The starting design is a 118-residue nanobody (VHH) that sits across helices and loops of its target, a Rothia oxidoreductase of the zinc-binding dehydrogenase family. All structures and binding outcomes here are computed, not measured.

Target sequence: MLIHAGAGGVGHLAIQLALNAGATVYATASEKNRDFIQSLGAEFIDYTTQDFRQVLGSTLDVVLNSTGAQTFIDSLDVLVPGGRIVTLTSPDPLETARERGFTAEWLTVHPDRYQLGEIARLMSLGIVKVHVDQTFPLEQAAKAHELVGSRHVRGKVVLVP

Starting design: EVQLLESGGGEVQPGGSLRLSCAASGFTFSEYMMHWYRQAPGKQREWVSTIFDSGSIFYAESVKGRFTISRDNAKNTLYLQMSSLRAEDTAVYYCARPGIFSEDDDVWGQGTLVTVKP

The predicted pose of the binder on its target:
Amino acid sequence: MLIHAGAGGVGHLAIQLALNAGATVYATASEKNRDFIQSLGAEFIDYTTQDFRQVLGSTLDVVLNSTGAQTFIDSLDVLVPGGRIVTLTSPDPLETARERGFTAEWLTVHPDRYQLGEIARLMSLGIVKVHVDQTFPLEQAAKAHELVGSRHVRGKVVLVP
Amino acid sequence: EVQLLESGGGEVQPGGSLRLSCAASGFTFSEYMMHWYRQAPGKQREWVSTIFDSGSIFYAESVKGRFTISRDNAKNTLYLQMSSLRAEDTAVYYCARPGIFSEDDDVWGQGTLVTVKP
Repeated sequence: MLIHAGAGGVGHLAIQLALNAGATVYATASEKNRDFIQSLGAEFIDYTTQDFRQVLGSTLDVVLNSTGAQTFIDSLDVLVPGGRIVTLTSPDPLETARERGFTAEWLTVHPDRYQLGEIARLMSLGIVKVHVDQTFPLEQAAKAHELVGSRHVRGKVVLVP
Repeated sequence: EVQLLESGGGEVQPGGSLRLSCAASGFTFSEYMMHWYRQAPGKQREWVSTIFDSGSIFYAESVKGRFTISRDNAKNTLYLQMSSLRAEDTAVYYCARPGIFSEDDDVWGQGTLVTVKP
């Protein structure tokens, strides 16, 4: 799958979530973030010097777009037929994707640790595990464990942002 | 306003040690992952290390085993303990808070110079 802006606050978490679900992950970032992206286990694409469409071709099942509408439209070229795209920034290009036969979803992202579960659900990623308790209150950790566990549960996944 | 202020840079002999600090203000420090980057003269800025708000830690291969990143959320301070310093570690070191979506929204400190004498 392709994750745009992989070094960003949402992007790096999405990379880790997708890798834990067993996906092969490509991420776009600038050169200063090559080693960071690679340390997470993703394939790096420098968006300032490369065209990700030429690098990938129509080969991917899922794109996560946290950037502008033009990058969303360009990303349709890397999806296989019937592929999926999730955008975090604007609903404007959704109809264009749907007219081309893709599944397209928009999620308004708050910098809340709970929204990673919604991103994973929209990307059709399985819920892999409950987060370790150090990063949110004990009562919220217990609730998150009950809802998500090791099962594929649609819901709030509490991951470190 | 969000501010990051690095300190602790200086001159050191090869094999020496330094501890860098980054004082953060204007945001809830404990909720954000934090990075260290460095920029050697004439080169592009490069990632050095990351500590997540969860405490998870990552290092560039060039510094693994020699540098230790840490944070003190009570003091809103990020640290980089550097040891076994080499000439190639000479750079301006920056702390950064990543933007939620775009690298254009990253917040940077002014940088602190580390010089490892040849």

Numbering runs sequentially along each chain, not by an antibody scheme. In the binder's CDR3, the backbone of G99 and I100 hydrogen-bonds to the target backbone around G9 and V10, F101 rests among mostly nonpolar side chains, and E103 meets a polar patch. Binder M33 and F52 lie against target H12, while binder H35, T50 and F52 gather around target F36. The framework takes part too: binder Y37, W47 and W108 cover the helix bearing target K32.

## Design 1: E103Q

Binder E103 hydrogen-bonds to target S30 and N33 and forms a salt bridge with target K32. The E103Q variant is predicted to bind far worse than the starting design. It cannot be placed reliably on the target. Glutamine keeps glutamate's length but not its charge, so losing the salt bridge is a likely cause.

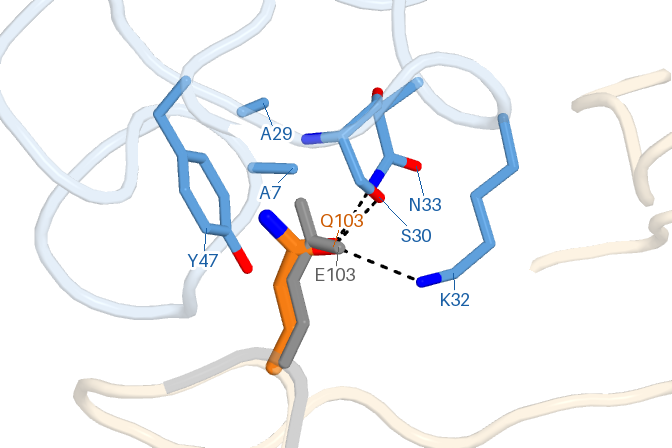
E103Q near target S30, K32 and N33, with the old side chain gray, the new one orange and target residues blue. Dashes in these pictures mark polar contacts in a single prediction; some don't hold up in repeat predictions, and the text doesn't count them.

## Design 2: F52E

In CDR2, F52 leans on target H12 and F36. Predicted binding strength for F52E is higher than for the start, and this becomes the working design. The binder shifts, and E52 hydrogen-bonds to target H12 and Q16. This polar helix face probably suits a carboxylate better than a phenyl ring.

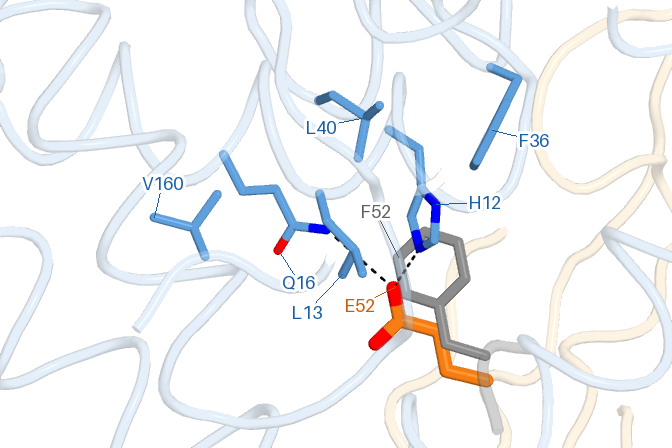
F52E beside target H12, Q16 and F36.

## Design 3: E103D

This replacement shortens the acid that reaches target S30, K32 and N33. Here E103D sharply lowers computed binding relative to the working design. In a shifted pose, D103 keeps the hydrogen bonds to S30 and N33 but loses the salt bridge. Charge alone seems insufficient without the length to reach K32.

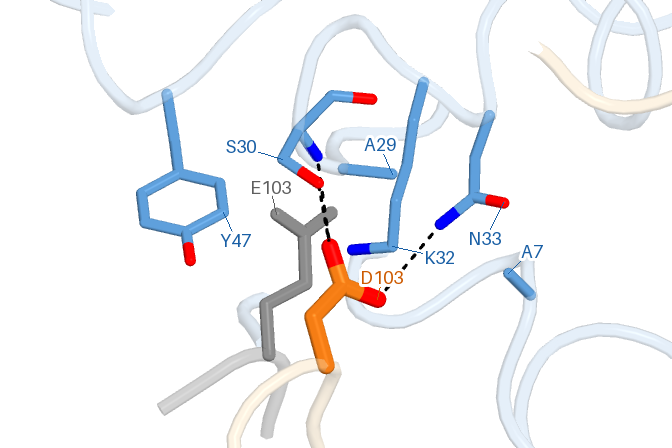
E103D with target S30, K32 and N33.

## Design 4: E103Q

Glutamine again replaces the glutamate bonded to target S30, K32 and N33, now in a binder carrying F52E. The variant's predicted affinity decreases from that of the working design. The binder moves, and Q103 lies against target Y47 instead, suggesting that a neutral amide cannot hold the original polar network.

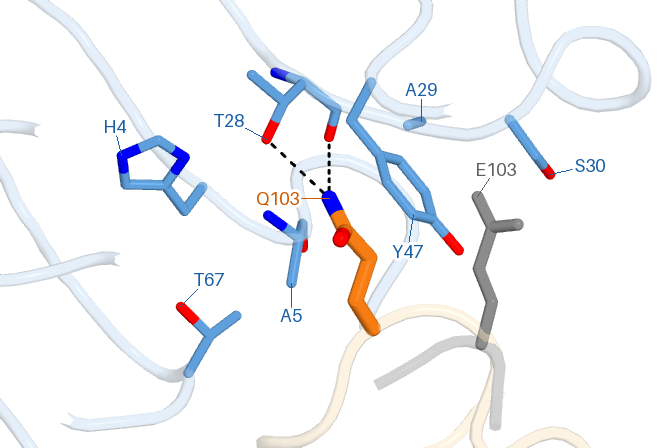
E103Q near target A29, S30 and Y47.

## Design 5: F101M

Consider F101M, which removes the ring nestled among target V10, S66, L88 and V109. Relative to the working design, modelled affinity is greatly lowered. No dependable pose emerges. Methionine is also hydrophobic, but its flexible chain may fill this site less well than a flat, rigid ring.

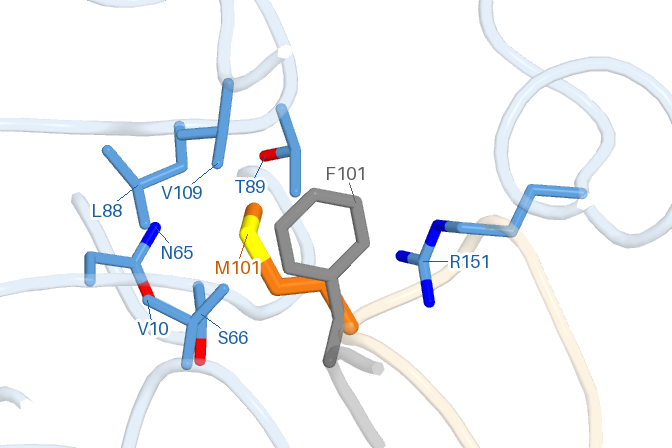
F101M laid onto the earlier design's pose, among target V10, S66, L88 and V109.

## Design 6: S102M

Binder S102 only grazes target A5. The S102M variant is expected to bind far worse than the working design. Its placement is uncertain, and so faint a contact does not explain the loss. There may be little room for a long side chain between binder F101 and E103.

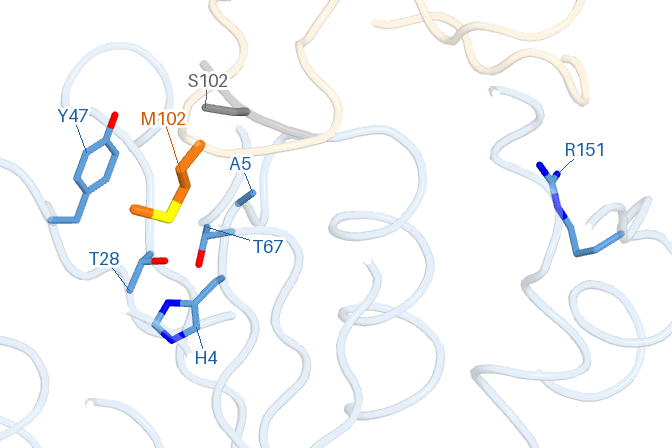
S102M near target H4, A5 and T67.

## Design 7: E52N

Binder E52 hydrogen-bonds to target H12 and Q16. Computed binding strength for E52N is far lower than for the working design. The variant has no well-defined position on the target. Asparagine is shorter and neutral, so glutamate's advantage probably involves reach, charge or both, beyond simple polarity.

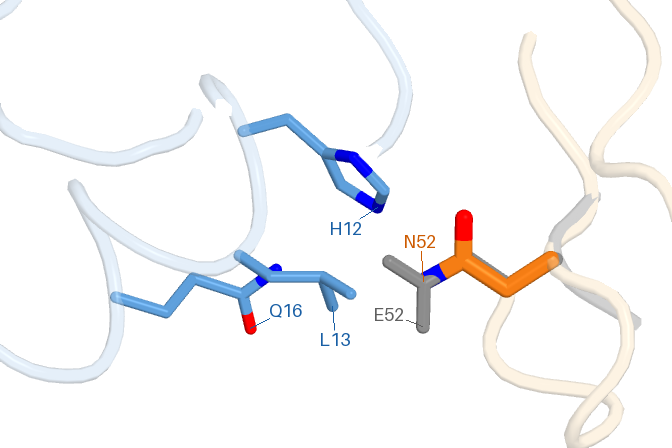
E52N laid onto the earlier design's pose, beside target H12, L13 and Q16.

## Design 8: R97N

R97, at the base of CDR3, makes no lasting contact with the target. Here R97N lowers predicted binding far below that of the working design. There is no reliable pose, and the contacts offer no explanation. Arginine may support the loop's shape from within the binder.

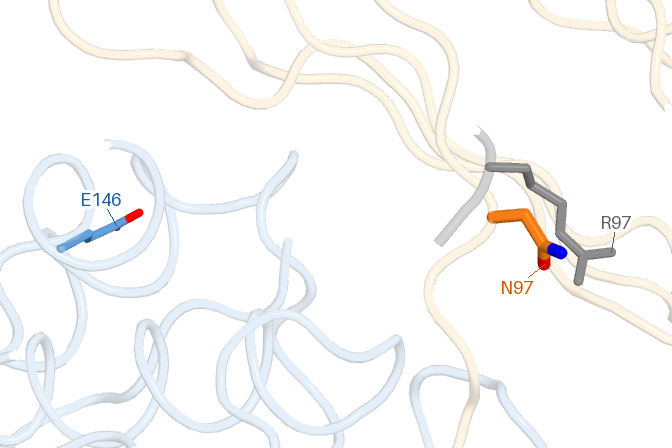
R97N with target E146.

## Design 9: E103T

A short, branched threonine replaces the glutamate that engages target S30, K32 and N33. The variant's modelled affinity decreases relative to the working design. The binder repositions, leaving T103 just brushing target N33 and Y47. Together with glutamine and aspartate, this suggests that the site needs both length and negative charge.

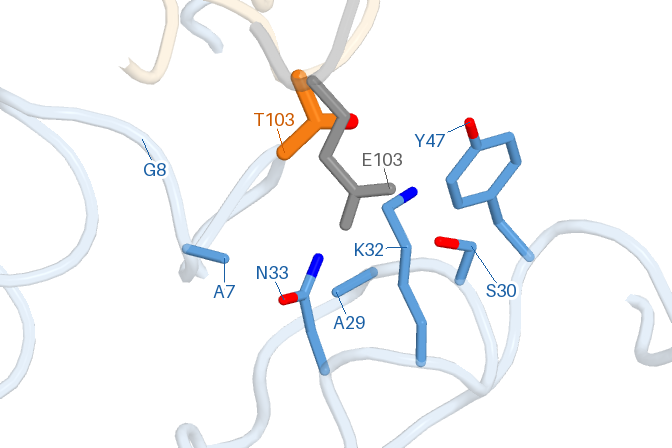
E103T near target K32, N33 and Y47.

## Design 10: F101W

Consider F101W, which enlarges the ring seated against target V10, S66, L88 and V109. Predicted affinity falls far below that of the working design. No trustworthy arrangement of the complex is found. Since methionine also fares poorly, the site seems to favor phenylalanine's particular size and shape.

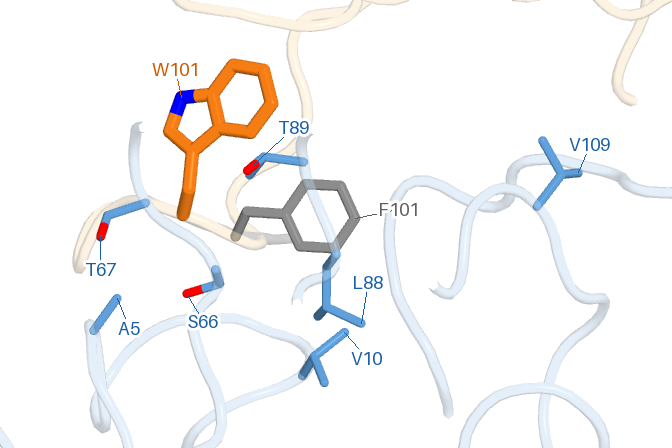
F101W among target V10, S66, L88 and V109.

## Design 11: I100N

Binder I100 hydrogen-bonds, backbone to backbone, with target G9 and V10. The I100N variant is predicted to bind much worse than the working design. Its pose is unresolved. Asparagine could make the same backbone bonds in principle, so the branched, nonpolar isoleucine may help hold the main chain in position.

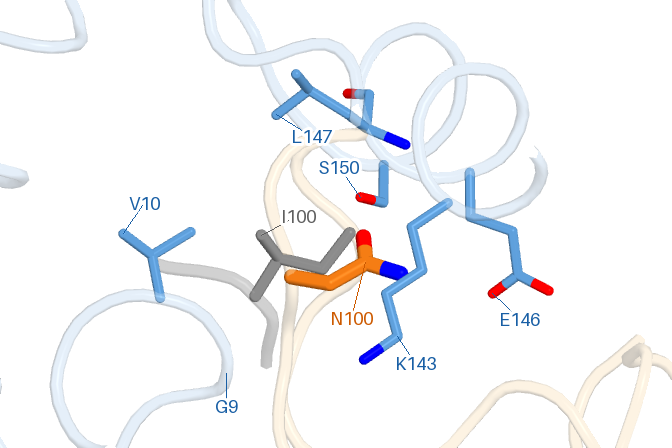
I100N laid onto the earlier design's pose, by target G9 and V10.

## Design 12: D53Q

D53, in CDR2, has no consistent partner on the target. Modelled binding strength for D53Q is higher than for the working design, which now carries F52E+D53Q. The pose adjusts, and Q53 lightly touches target Y114. That hardly explains the gain, which may owe more to removing a charge or repositioning the binder.

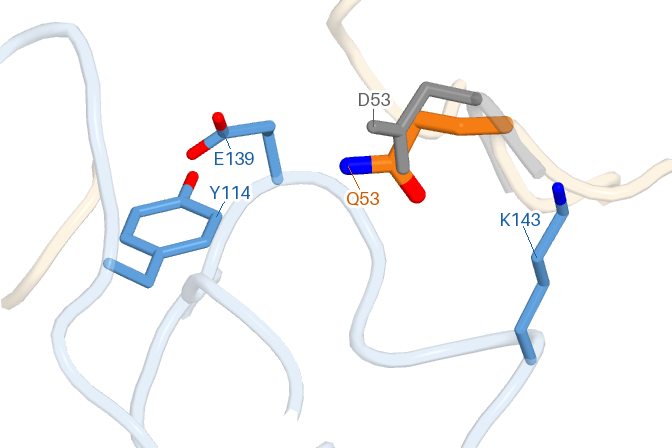
D53Q near target Y114, E139 and K143.

## Design 13: P98V

In CDR3, P98 makes only glancing contact with target A7. Here P98V greatly lowers expected binding compared with the working design. The variant cannot be positioned with confidence. Proline restricts the backbone, and that restraint may prepare the following residues to meet the target.

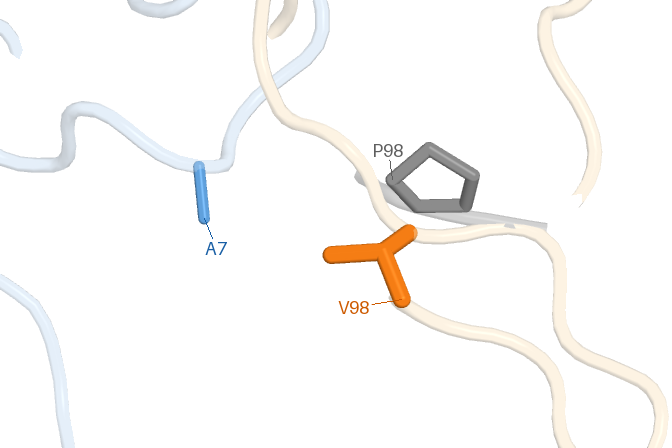
P98V laid onto the earlier design's pose, next to target A7.

## Design 14: M33T

In CDR1, M33 rests against target H12. The M33T variant's predicted affinity increases over the working design, which becomes M33T+F52E+D53Q. In a shifted pose, T33 still lies against H12 and also hydrogen-bonds to it, while binder P98 settles onto target G9. The hydroxyl probably suits histidine, and the smaller side chain may allow a closer fit.

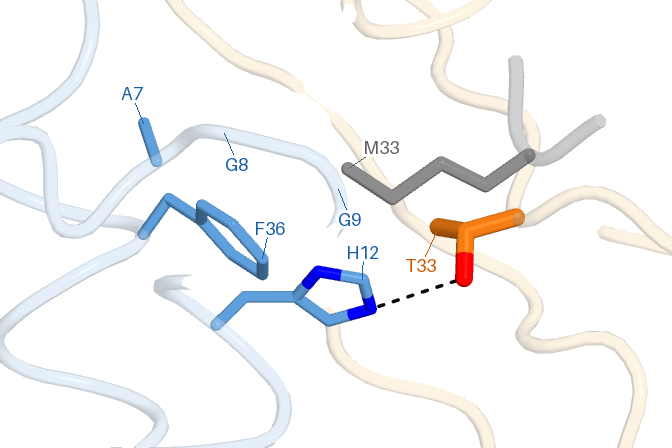
M33T with target G9, H12 and F36.

## Design 15: E31W

Consider E31W, at a CDR1 position that lies against target Y114 in the working design. Relative to that design, computed affinity is lowered. The binder moves, and W31 finds no stable partner. Tryptophan might seem a natural match for tyrosine, but its bulk may not fit where glutamate does.

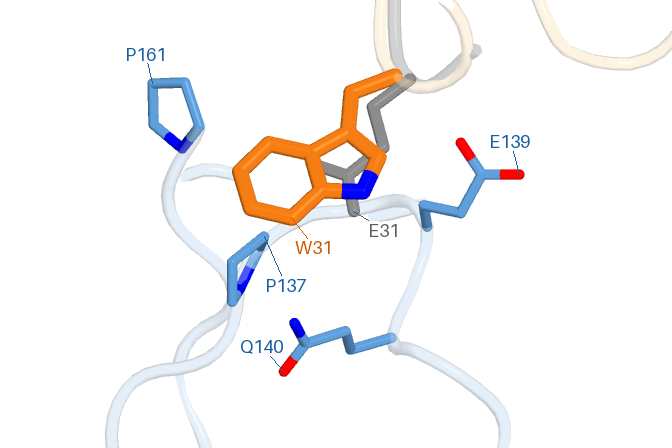
E31W with the old binder laid onto the new pose, near target P137, E139 and Q140.

## Design 16: P98D

Binder P98 now rests on target G9. The P98D variant is predicted to bind far worse than the working design. D98 hydrogen-bonds to the G9 backbone, but the pose shifts. Binder T33 loses its hydrogen bond to target H12, binder E52 its packing on H12, and binder F101 its contact with target V10. As with valine, losing proline's restraint may disturb the wider interface.

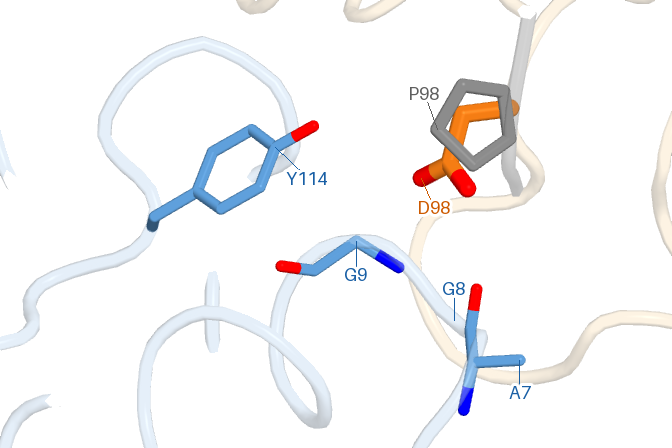
P98D beside target A7, G8 and G9.

## Design 17: G99K

Binder G99 shares a backbone hydrogen bond with target G9. Predicted binding strength for G99K is far lower than for the working design. No convincing pose results. Such a close backbone approach probably depends on glycine's small size or its unusual range of backbone angles.

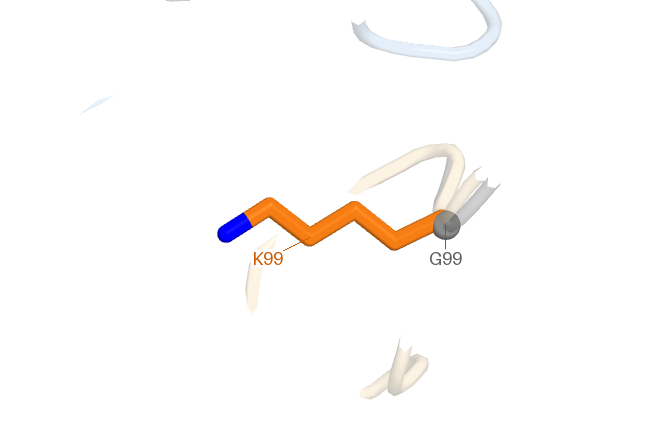
G99K laid onto the earlier design's pose, with no target residue close enough to draw.

## What this target wants

The best design overall is M33T+F52E+D53Q, with a confidently modelled interface and far better predicted binding than the start.

Final design: EVQLLESGGGEVQPGGSLRLSCAASGFTFSEYTMHWYRQAPGKQREWVSTIEQSGSIFYAESVKGRFTISRDNAKNTLYLQMSSLRAEDTAVYYCARPGIFSEDDDVWGQGTLVTVKP

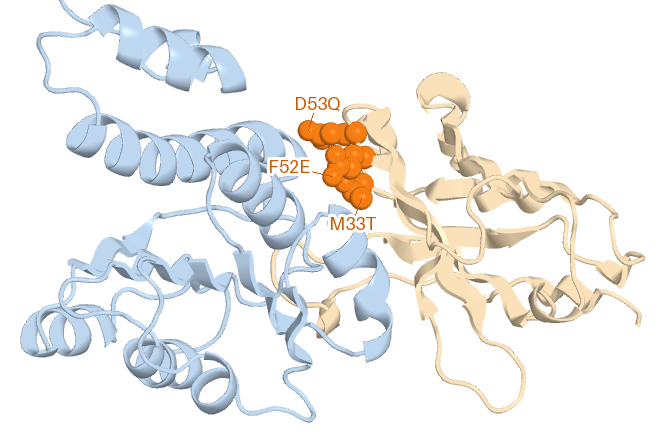
The whole final complex, with the target pale blue, the binder pale orange and side chains that differ from the start as orange spheres.

The predictions favor keeping binder residues 97 to 103 intact. Position 101 suits phenylalanine, against target V10, S66, L88 and V109. Position 103 suits glutamate, with the length and charge to engage target S30, K32 and N33 together. Binder P98, G99 and I100 appear to present the loop's backbone to target G9 and V10, and binder R97 and S102 are worth keeping despite little direct contact.

Around target H12 and Q16, the predictions favor hydrogen-bonding partners: threonine at binder position 33 and glutamate at 52. Glutamine is preferred to aspartate at 53, for less clear reasons. Binder Y37, W47 and W108 cover the helix bearing target K32, though no replacement tests them.

The predictions argue against shortening or neutralizing binder E52 and E103, swapping F101 for a flexible chain or larger ring, removing P98, making position 100 polar, or adding bulk at binder positions 31, 99 and 102.